A nanobody against an arthropod BolA-like protein 3, mutation by mutation

The target is BolA-like protein 3 from an arthropod: MLTIVLKNFVLLFQLWRNSYHVFRSVSQITTKPETRISDILRREFPKATEIVVNDISGGCGAMFEIHLKAEEFNGLNTVKQHMKVNDVLKNEIKDMHGIRIYTQPVVPSK

The starting binder is a nanobody of 119 residues: QVQLVESGGGLVQAGGSLRLSCAASGSQISDSKMGWYRQAPGKQRELVAAINGNHKKEYADSVKGRFTISRDNAKNTVYLQMNSLKPGDTAVYYCNLMFVNVYPLELYWGQGTQVTVSS

A model of the two together, with the target as the first chain:
Amino acid sequence: MLTIVLKNFVLLFQLWRNSYHVFRSVSQITTKPETRISDILRREFPKATEIVVNDISGGCGAMFEIHLKAEEFNGLNTVKQHMKVNDVLKNEIKDMHGIRIYTQPVVPSK
Amino acid sequence: QVQLVESGGGLVQAGGSLRLSCAASGSQISDSKMGWYRQAPGKQRELVAAINGNHKKEYADSVKGRFTISRDNAKNTVYLQMNSLKPGDTAVYYCNLMFVNVYPLELYWGQGTQVTVSS
């Protein structure tokens, strides 16, 4: 019983990591995770002037850094900007080990 | 570098209790929102409990009255006290950390700890 539980724990962790990467690849058909995230951001922020998505985990899809400059952030404080991106990417973020999100408004001169 | 390490999982009989711990390193948790999520095989990960920097707590309906989230900022650790455990609580439990009030936004997950509740 205990040996079976321990083997299942290790196996479930390994399968979760492997299935996570394989499942994403299969469900997106040839699309890299960076491209999929960029496409979501471009769709949800049509007035973005800069979208950069980098896998900072050496290509493993576990850690991402995002730079997003968009007019949709004008007049929003930093927390509101961040929560807007977090809400847009919530289904992608939950499957990552970590993410860093840099936001910048495109503030016209008044 | 921020790291989250969950501990306290294991095998327990129905009606029993476990306390999960999530120790953070590489940053202070005092200004963060932290939470526990769980994922059973073949299901999506779901929120179990969360606690923000102002100590406001949230719970999934399925665990209200049985689970208690708490934080100890001095130990840089968040806890989940799980009482009256049911077989349906069987899952891998994940710790989450979010820094929402600082630039840039940073979000982190732990590797998970298995909780198995037998009848």

The site combines a helical surface of the target, including His82, Met83, Asn86, Ile93 and Lys94, with a strand running from Gly98 to Tyr102 and the neighbouring Met63. The nanobody meets it mainly with its CDR3 loop. Binder Leu105, Leu107 and the framework residue Trp109 form backbone hydrogen bonds with target Ile101, Ile99 and His97, respectively, much as one strand pairs with another in a sheet. Numbering is sequential along each chain and follows no antibody scheme. All structures and outcomes here are computed, and real binding may differ.

We begin in CDR3 with Val100→Asp + Val102→Glu, which is predicted to bind better than the start. The two valines only graze the target, the first at Val79 and Met83, the second at His82. Now Asp100 has no stable contact, Glu102 brushes target Thr78 and His82, and binder Gln1 settles against target Met63. Polar side chains may suit these loosely engaged positions, but the contacts explain little. This variant becomes the working design.

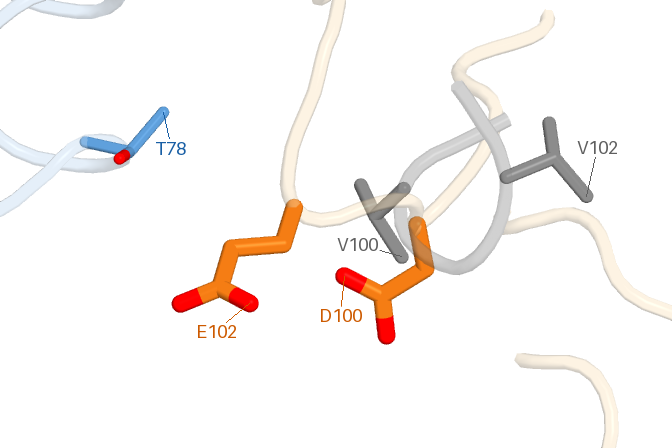
Val100→Asp + Val102→Glu near target Thr78, with the old binder laid onto the new pose, old side chains in gray, new ones in orange and target residues in blue. These views use one predicted model apiece and draw its polar contacts as dashes; some don't hold up in repeat predictions, and the text doesn't count them.

Leu105→Gly + Leu107→Met is predicted to bind much worse, and the model cannot place the binder with confidence. In the working design, Leu105 lies against target His82 and Ile101, and Leu107 against Ile99. Glycine removes a side chain and loosens the backbone, while methionine trades a branched shape for a flexible one. Either could be responsible, and we keep both leucines.

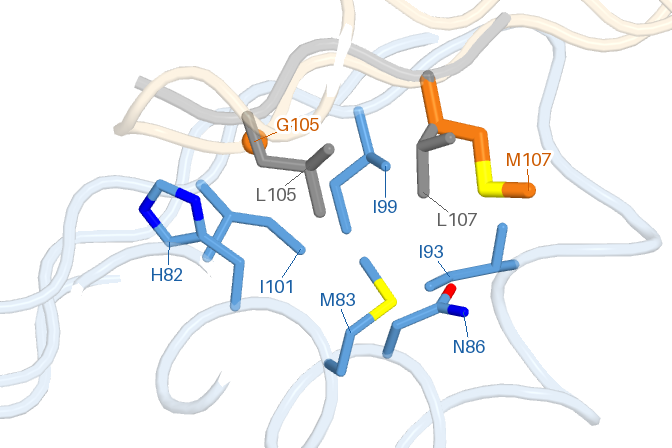
Leu105→Gly + Leu107→Met laid onto the earlier pose, near target His82, Ile93, Ile99 and Ile101.

With Leu105→Gly + Tyr108→Arg, predicted binding is again far worse, and no reliable pose emerges. Besides losing the leucine, this variant gives up the tyrosine ring that covers target Met63 and Gly98. The pair alone cannot tell us which loss matters more.

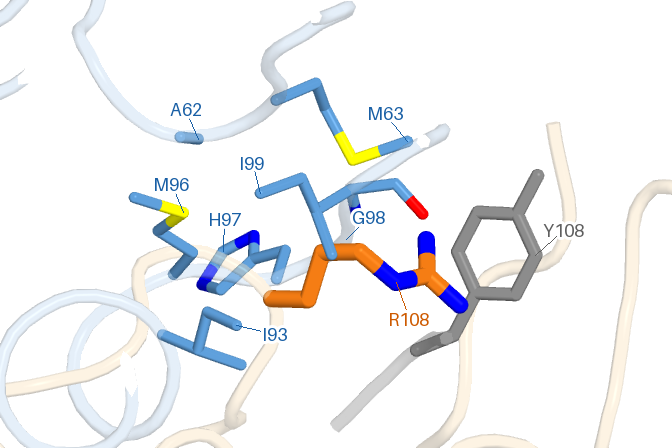
Tyr108→Arg in the double variant, laid onto the earlier pose near target Met63, His97 and Gly98.

Tyr108→Arg by itself is also predicted to bind much worse, with no dependable pose, so this mutation is enough to do the damage. A glycine such as target Gly98 leaves a flat patch of backbone on which a ring can lie. Arginine probably covers it poorly, and it brings a positive charge near target Arg100. The tyrosine stays.

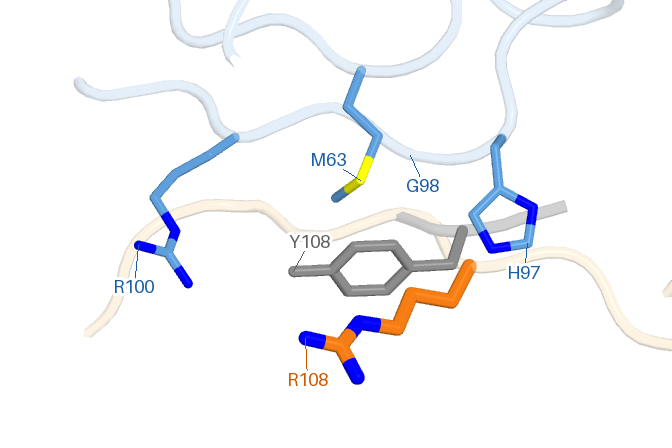
Tyr108→Arg with target Met63, His97, Gly98 and Arg100.

Next comes Pro104→Phe + Leu107→Pro, which is predicted to bind worse and leaves the pose uncertain. Binder Pro104 normally rests on target Arg100 and Tyr102, where phenylalanine would need more room. Proline at 107 has no amide hydrogen to donate, so it could disrupt the backbone pairing with target Ile99. That is a plausible cause, though the two mutations are not separated.

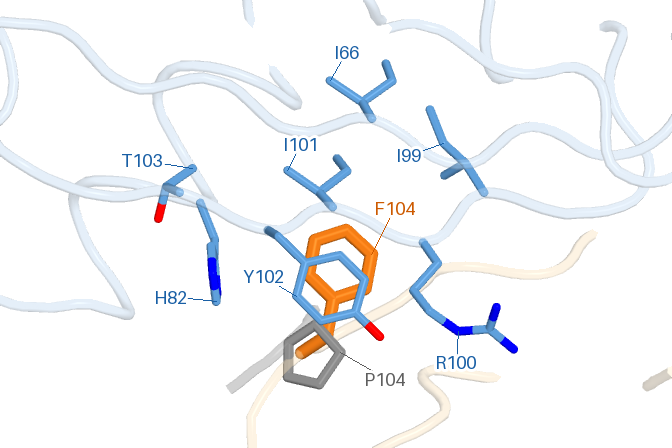
Pro104→Phe in the double variant, laid onto the earlier pose near target Arg100, Ile101 and Tyr102.

Glu102→Ser is predicted to bind better. The glutamate only skims target Thr78 and His82, and the serine keeps just a light touch on His82. Elsewhere, binder Trp109 comes to rest on target Lys94, while Gln1 leaves Met63. Perhaps a small, neutral side chain at this edge lets the loop seat more comfortably. Ser102 joins the working design.

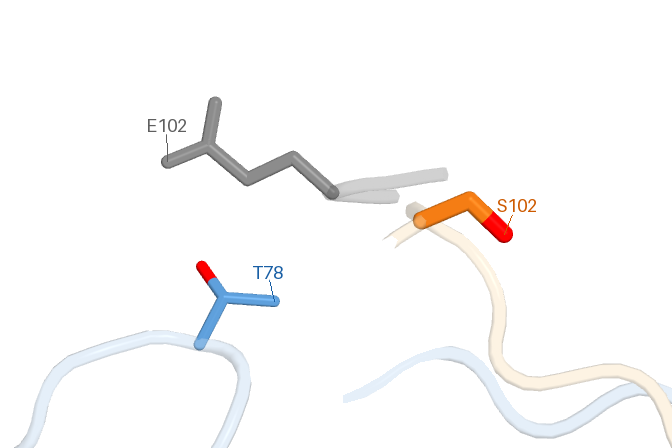
Glu102→Ser beside target Thr78.

For Tyr103→Phe + Leu105→Val, the prediction is much worse binding, without a trustworthy pose. Binder Tyr103 lies against target Thr78, Tyr102 and Thr103 and hydrogen-bonds to the backbone of Thr103. Phenylalanine lacks its hydroxyl, and valine at 105 has less reach toward target His82 and Ile101. Both changes look conservative, yet together they are not tolerated, and neither is kept.

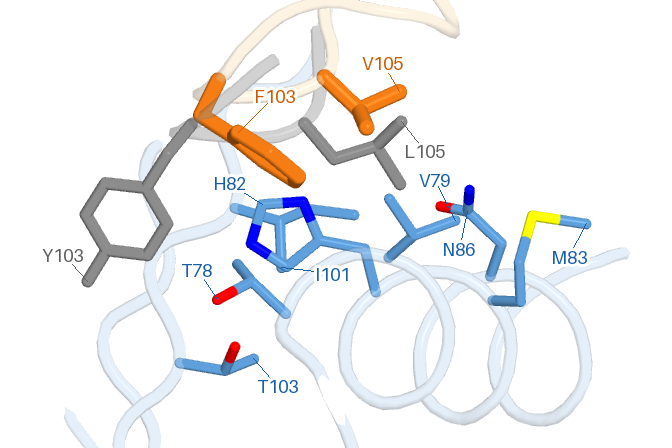
Tyr103→Phe + Leu105→Val with target Thr78, His82, Ile101 and Thr103.

Asn54→Asp + Pro104→Met leaves predicted binding about the same. Position 54, in CDR2, has no lasting contact before or after. Met104 keeps the proline's contacts with target Arg100 and Tyr102 but not with Ile101. Binder Asp100 gains a hydrogen bond to target His82, and Glu106 a salt bridge to Arg100, while binder Tyr103 lets go of Thr103 and Trp109 stops leaning on Lys94. Gains and losses seem to cancel, and the working design is unchanged.

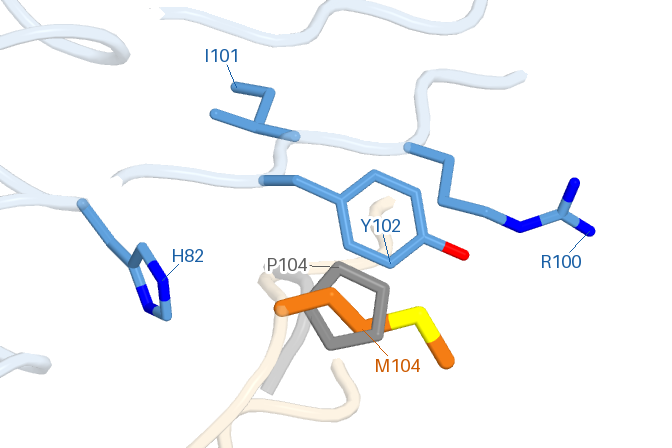
Pro104→Met with target His82, Arg100, Ile101 and Tyr102.

Tyr108→Asn is predicted to bind far worse, and the model finds no convincing placement. Asparagine is neutral, so an unwelcome positive charge cannot be the whole story at this position. What it shares with arginine is the missing ring, which points to the packing on target Met63 and Gly98 as the important loss.

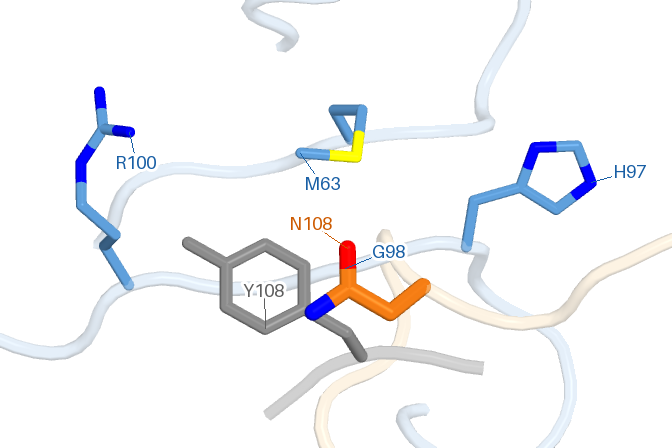
Tyr108→Asn laid onto the earlier pose, near target Met63, His97, Gly98 and Arg100.

Pro104→Ala + Leu107→Ile is predicted to bind better. Alanine touches only target Tyr102, giving up Arg100 and Ile101. Isoleucine keeps the backbone bond and packing with target Ile99 and also reaches Ile93. Binder Asp100 now rests on and hydrogen-bonds to target His82, Gln1 returns to Met63, and Tyr103 releases Thr103. Isoleucine favors an extended backbone, which may suit the strand pairing, and alanine may relax the loop, but we cannot divide the credit. Both enter the working design.

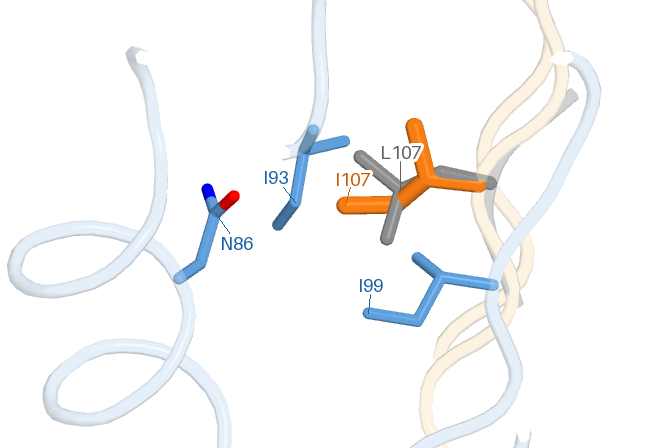
Leu107→Ile with target Asn86, Ile93 and Ile99.

With Ile107→Phe, predicted binding becomes much worse. The ring keeps the contacts with target Ile93 and Ile99, along with the backbone bond, and adds Asn86. However, binder Leu105 loses its contact with target Met83. The likely reading is that the ring is too bulky for this space and disturbs its neighbour.

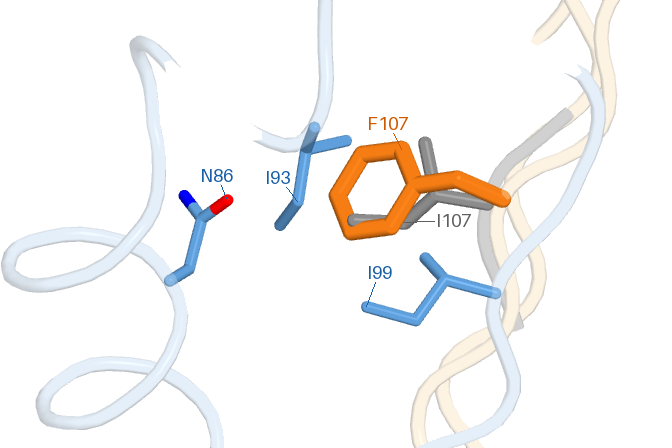
Ile107→Phe with target Asn86, Ile93 and Ile99.

Leu105→Trp + Glu106→Asp is predicted to bind far worse, with no pose the model can settle on. In the working design, Leu105 nestles among target His82, Met83, Asn86 and Ile101, and Glu106 forms a salt bridge with Arg100. Tryptophan may overfill the hollow, and aspartate, one carbon shorter, may fall short of the arginine. Either could account for the result.

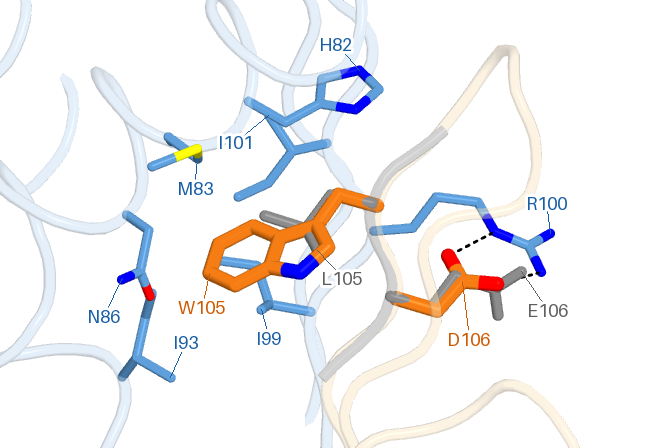
Leu105→Trp + Glu106→Asp with target His82, Met83, Asn86, Arg100 and Ile101.

Ile107→Trp is predicted to bind much worse than the working design. It preserves the isoleucine's contacts and even adds a hydrogen bond to target Asn86, but binder Trp109 no longer rests on target Lys94. As with phenylalanine, a larger side chain seems to come at the cost of packing nearby.

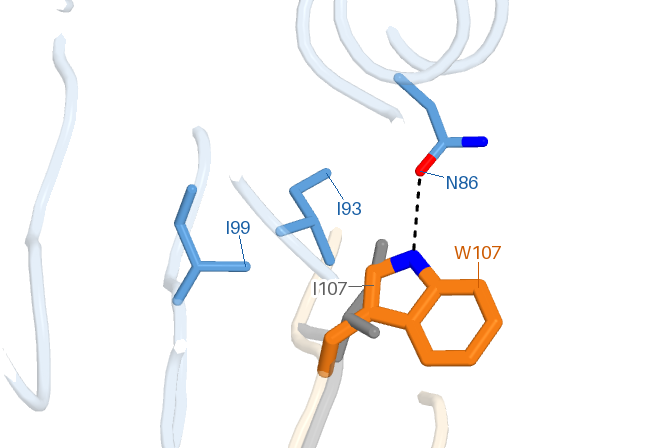
Ile107→Trp with target Asn86, Ile93 and Ile99.

Ile107→Tyr also gives far worse predicted binding. Tyrosine retains target Ile93 and Ile99, and both touches and hydrogen-bonds to Asn86, while binder Leu105 again slips off Met83. The aromatic rings all behave alike here, which suggests that fitting the space matters more than collecting contacts. Ile107 remains.

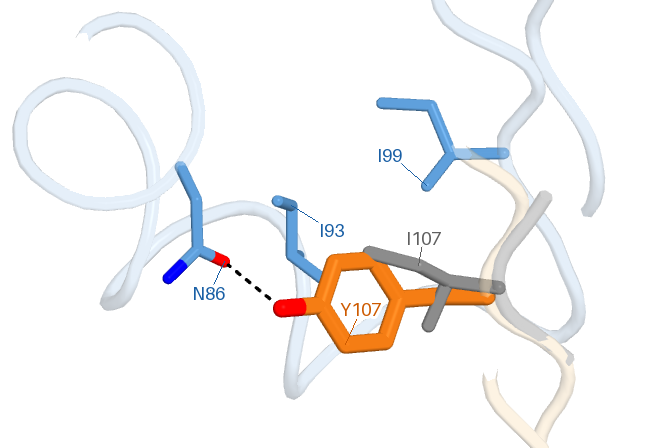
Ile107→Tyr near target Asn86, Ile93 and Ile99, with the old binder laid onto the new pose.

Tyr108→Asp is predicted to bind worse. The aspartate forms a salt bridge with target Arg100 but abandons Met63 and Gly98, and binder Trp109 loses its packing on Lys94. The favorable charge may explain why this setback is milder than with arginine or asparagine, but it does not appear to replace the ring.

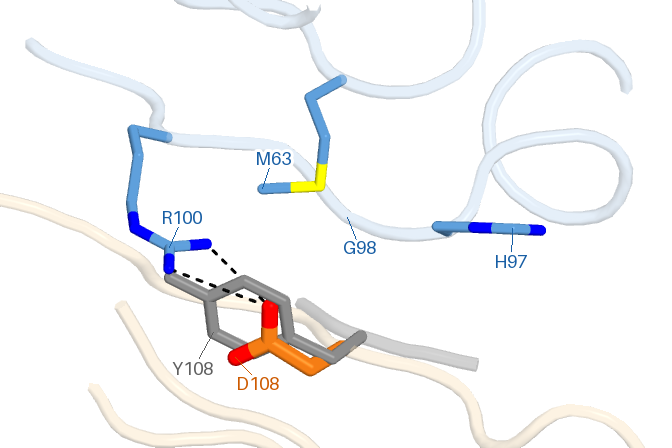
Tyr108→Asp with target Met63, His97, Gly98 and Arg100.

Asp100→Tyr + Tyr108→Val is predicted to bind much worse. Binder Tyr100 maintains the contact and hydrogen bond with target His82 and adds Val79, and Ile107 picks up Asn86. Val108, though, only grazes target His97 and Gly98, and both it and Gln1 are now out of contact with Met63. The other results at 108 make the lost ring the likelier cause, although Tyr100 is never tested alone.

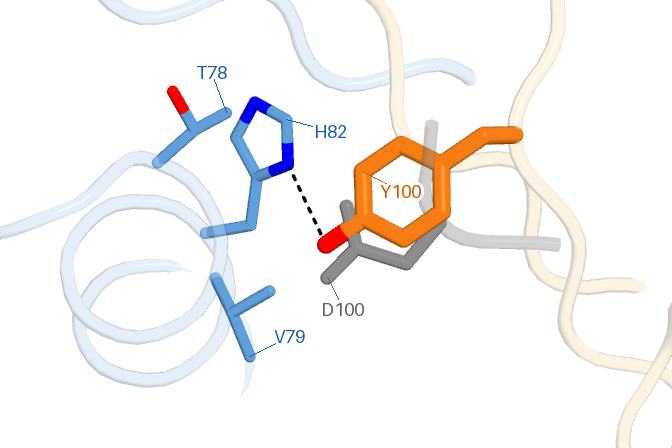
Asp100→Tyr near target Thr78, Val79 and His82, with the old binder laid onto the new pose.

The best design overall therefore carries Val100→Asp + Val102→Ser + Pro104→Ala + Leu107→Ile. It is predicted to bind much better than the start, and its interface is modelled with confidence.

Its sequence is: QVQLVESGGGLVQAGGSLRLSCAASGSQISDSKMGWYRQAPGKQRELVAAINGNHKKEYADSVKGRFTISRDNAKNTVYLQMNSLKPGDTAVYYCNLMFDNSYALEIYWGQGTQVTVSS

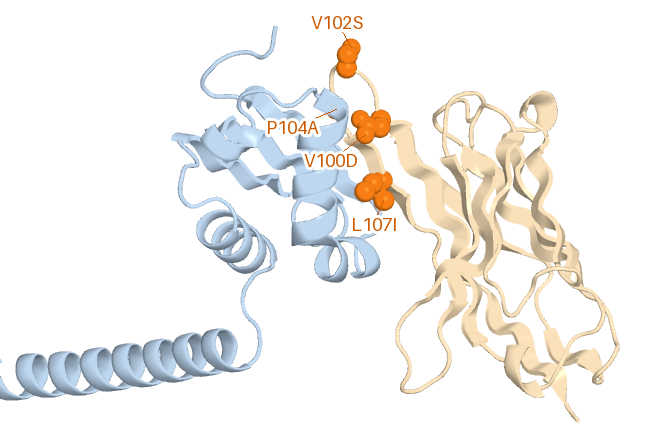
The final complex, with the target in pale blue, the binder in pale orange and the side chains that differ from the start as orange spheres.

So what does this target want? The predictions favor an extended CDR3 whose backbone pairs with target Ile101, Ile99 and His97 through binder positions 105, 107 and 109. They favor a medium, branched aliphatic side chain at 107, isoleucine in the best design, against target Ile93 and Ile99, and tyrosine at 108 over Met63 and Gly98. Leu105 in the helical hollow and Glu106 facing target Arg100 look worth keeping, although they were only changed in pairs. Binder Trp109 and Arg45, neither of them varied, hydrogen-bond to the backbone of target Ile93 and Lys94, respectively. Toward the edge, the preferred binder residues are small: aspartate at 100 beside target His82, serine at 102 and alanine at 104. The predictions argue against aromatic bulk at 107, against giving up the ring at 108 and, less directly, against resizing 105 or putting proline in the paired strand. Here, a new hydrogen bond or salt bridge is not expected to make up for a poorer fit.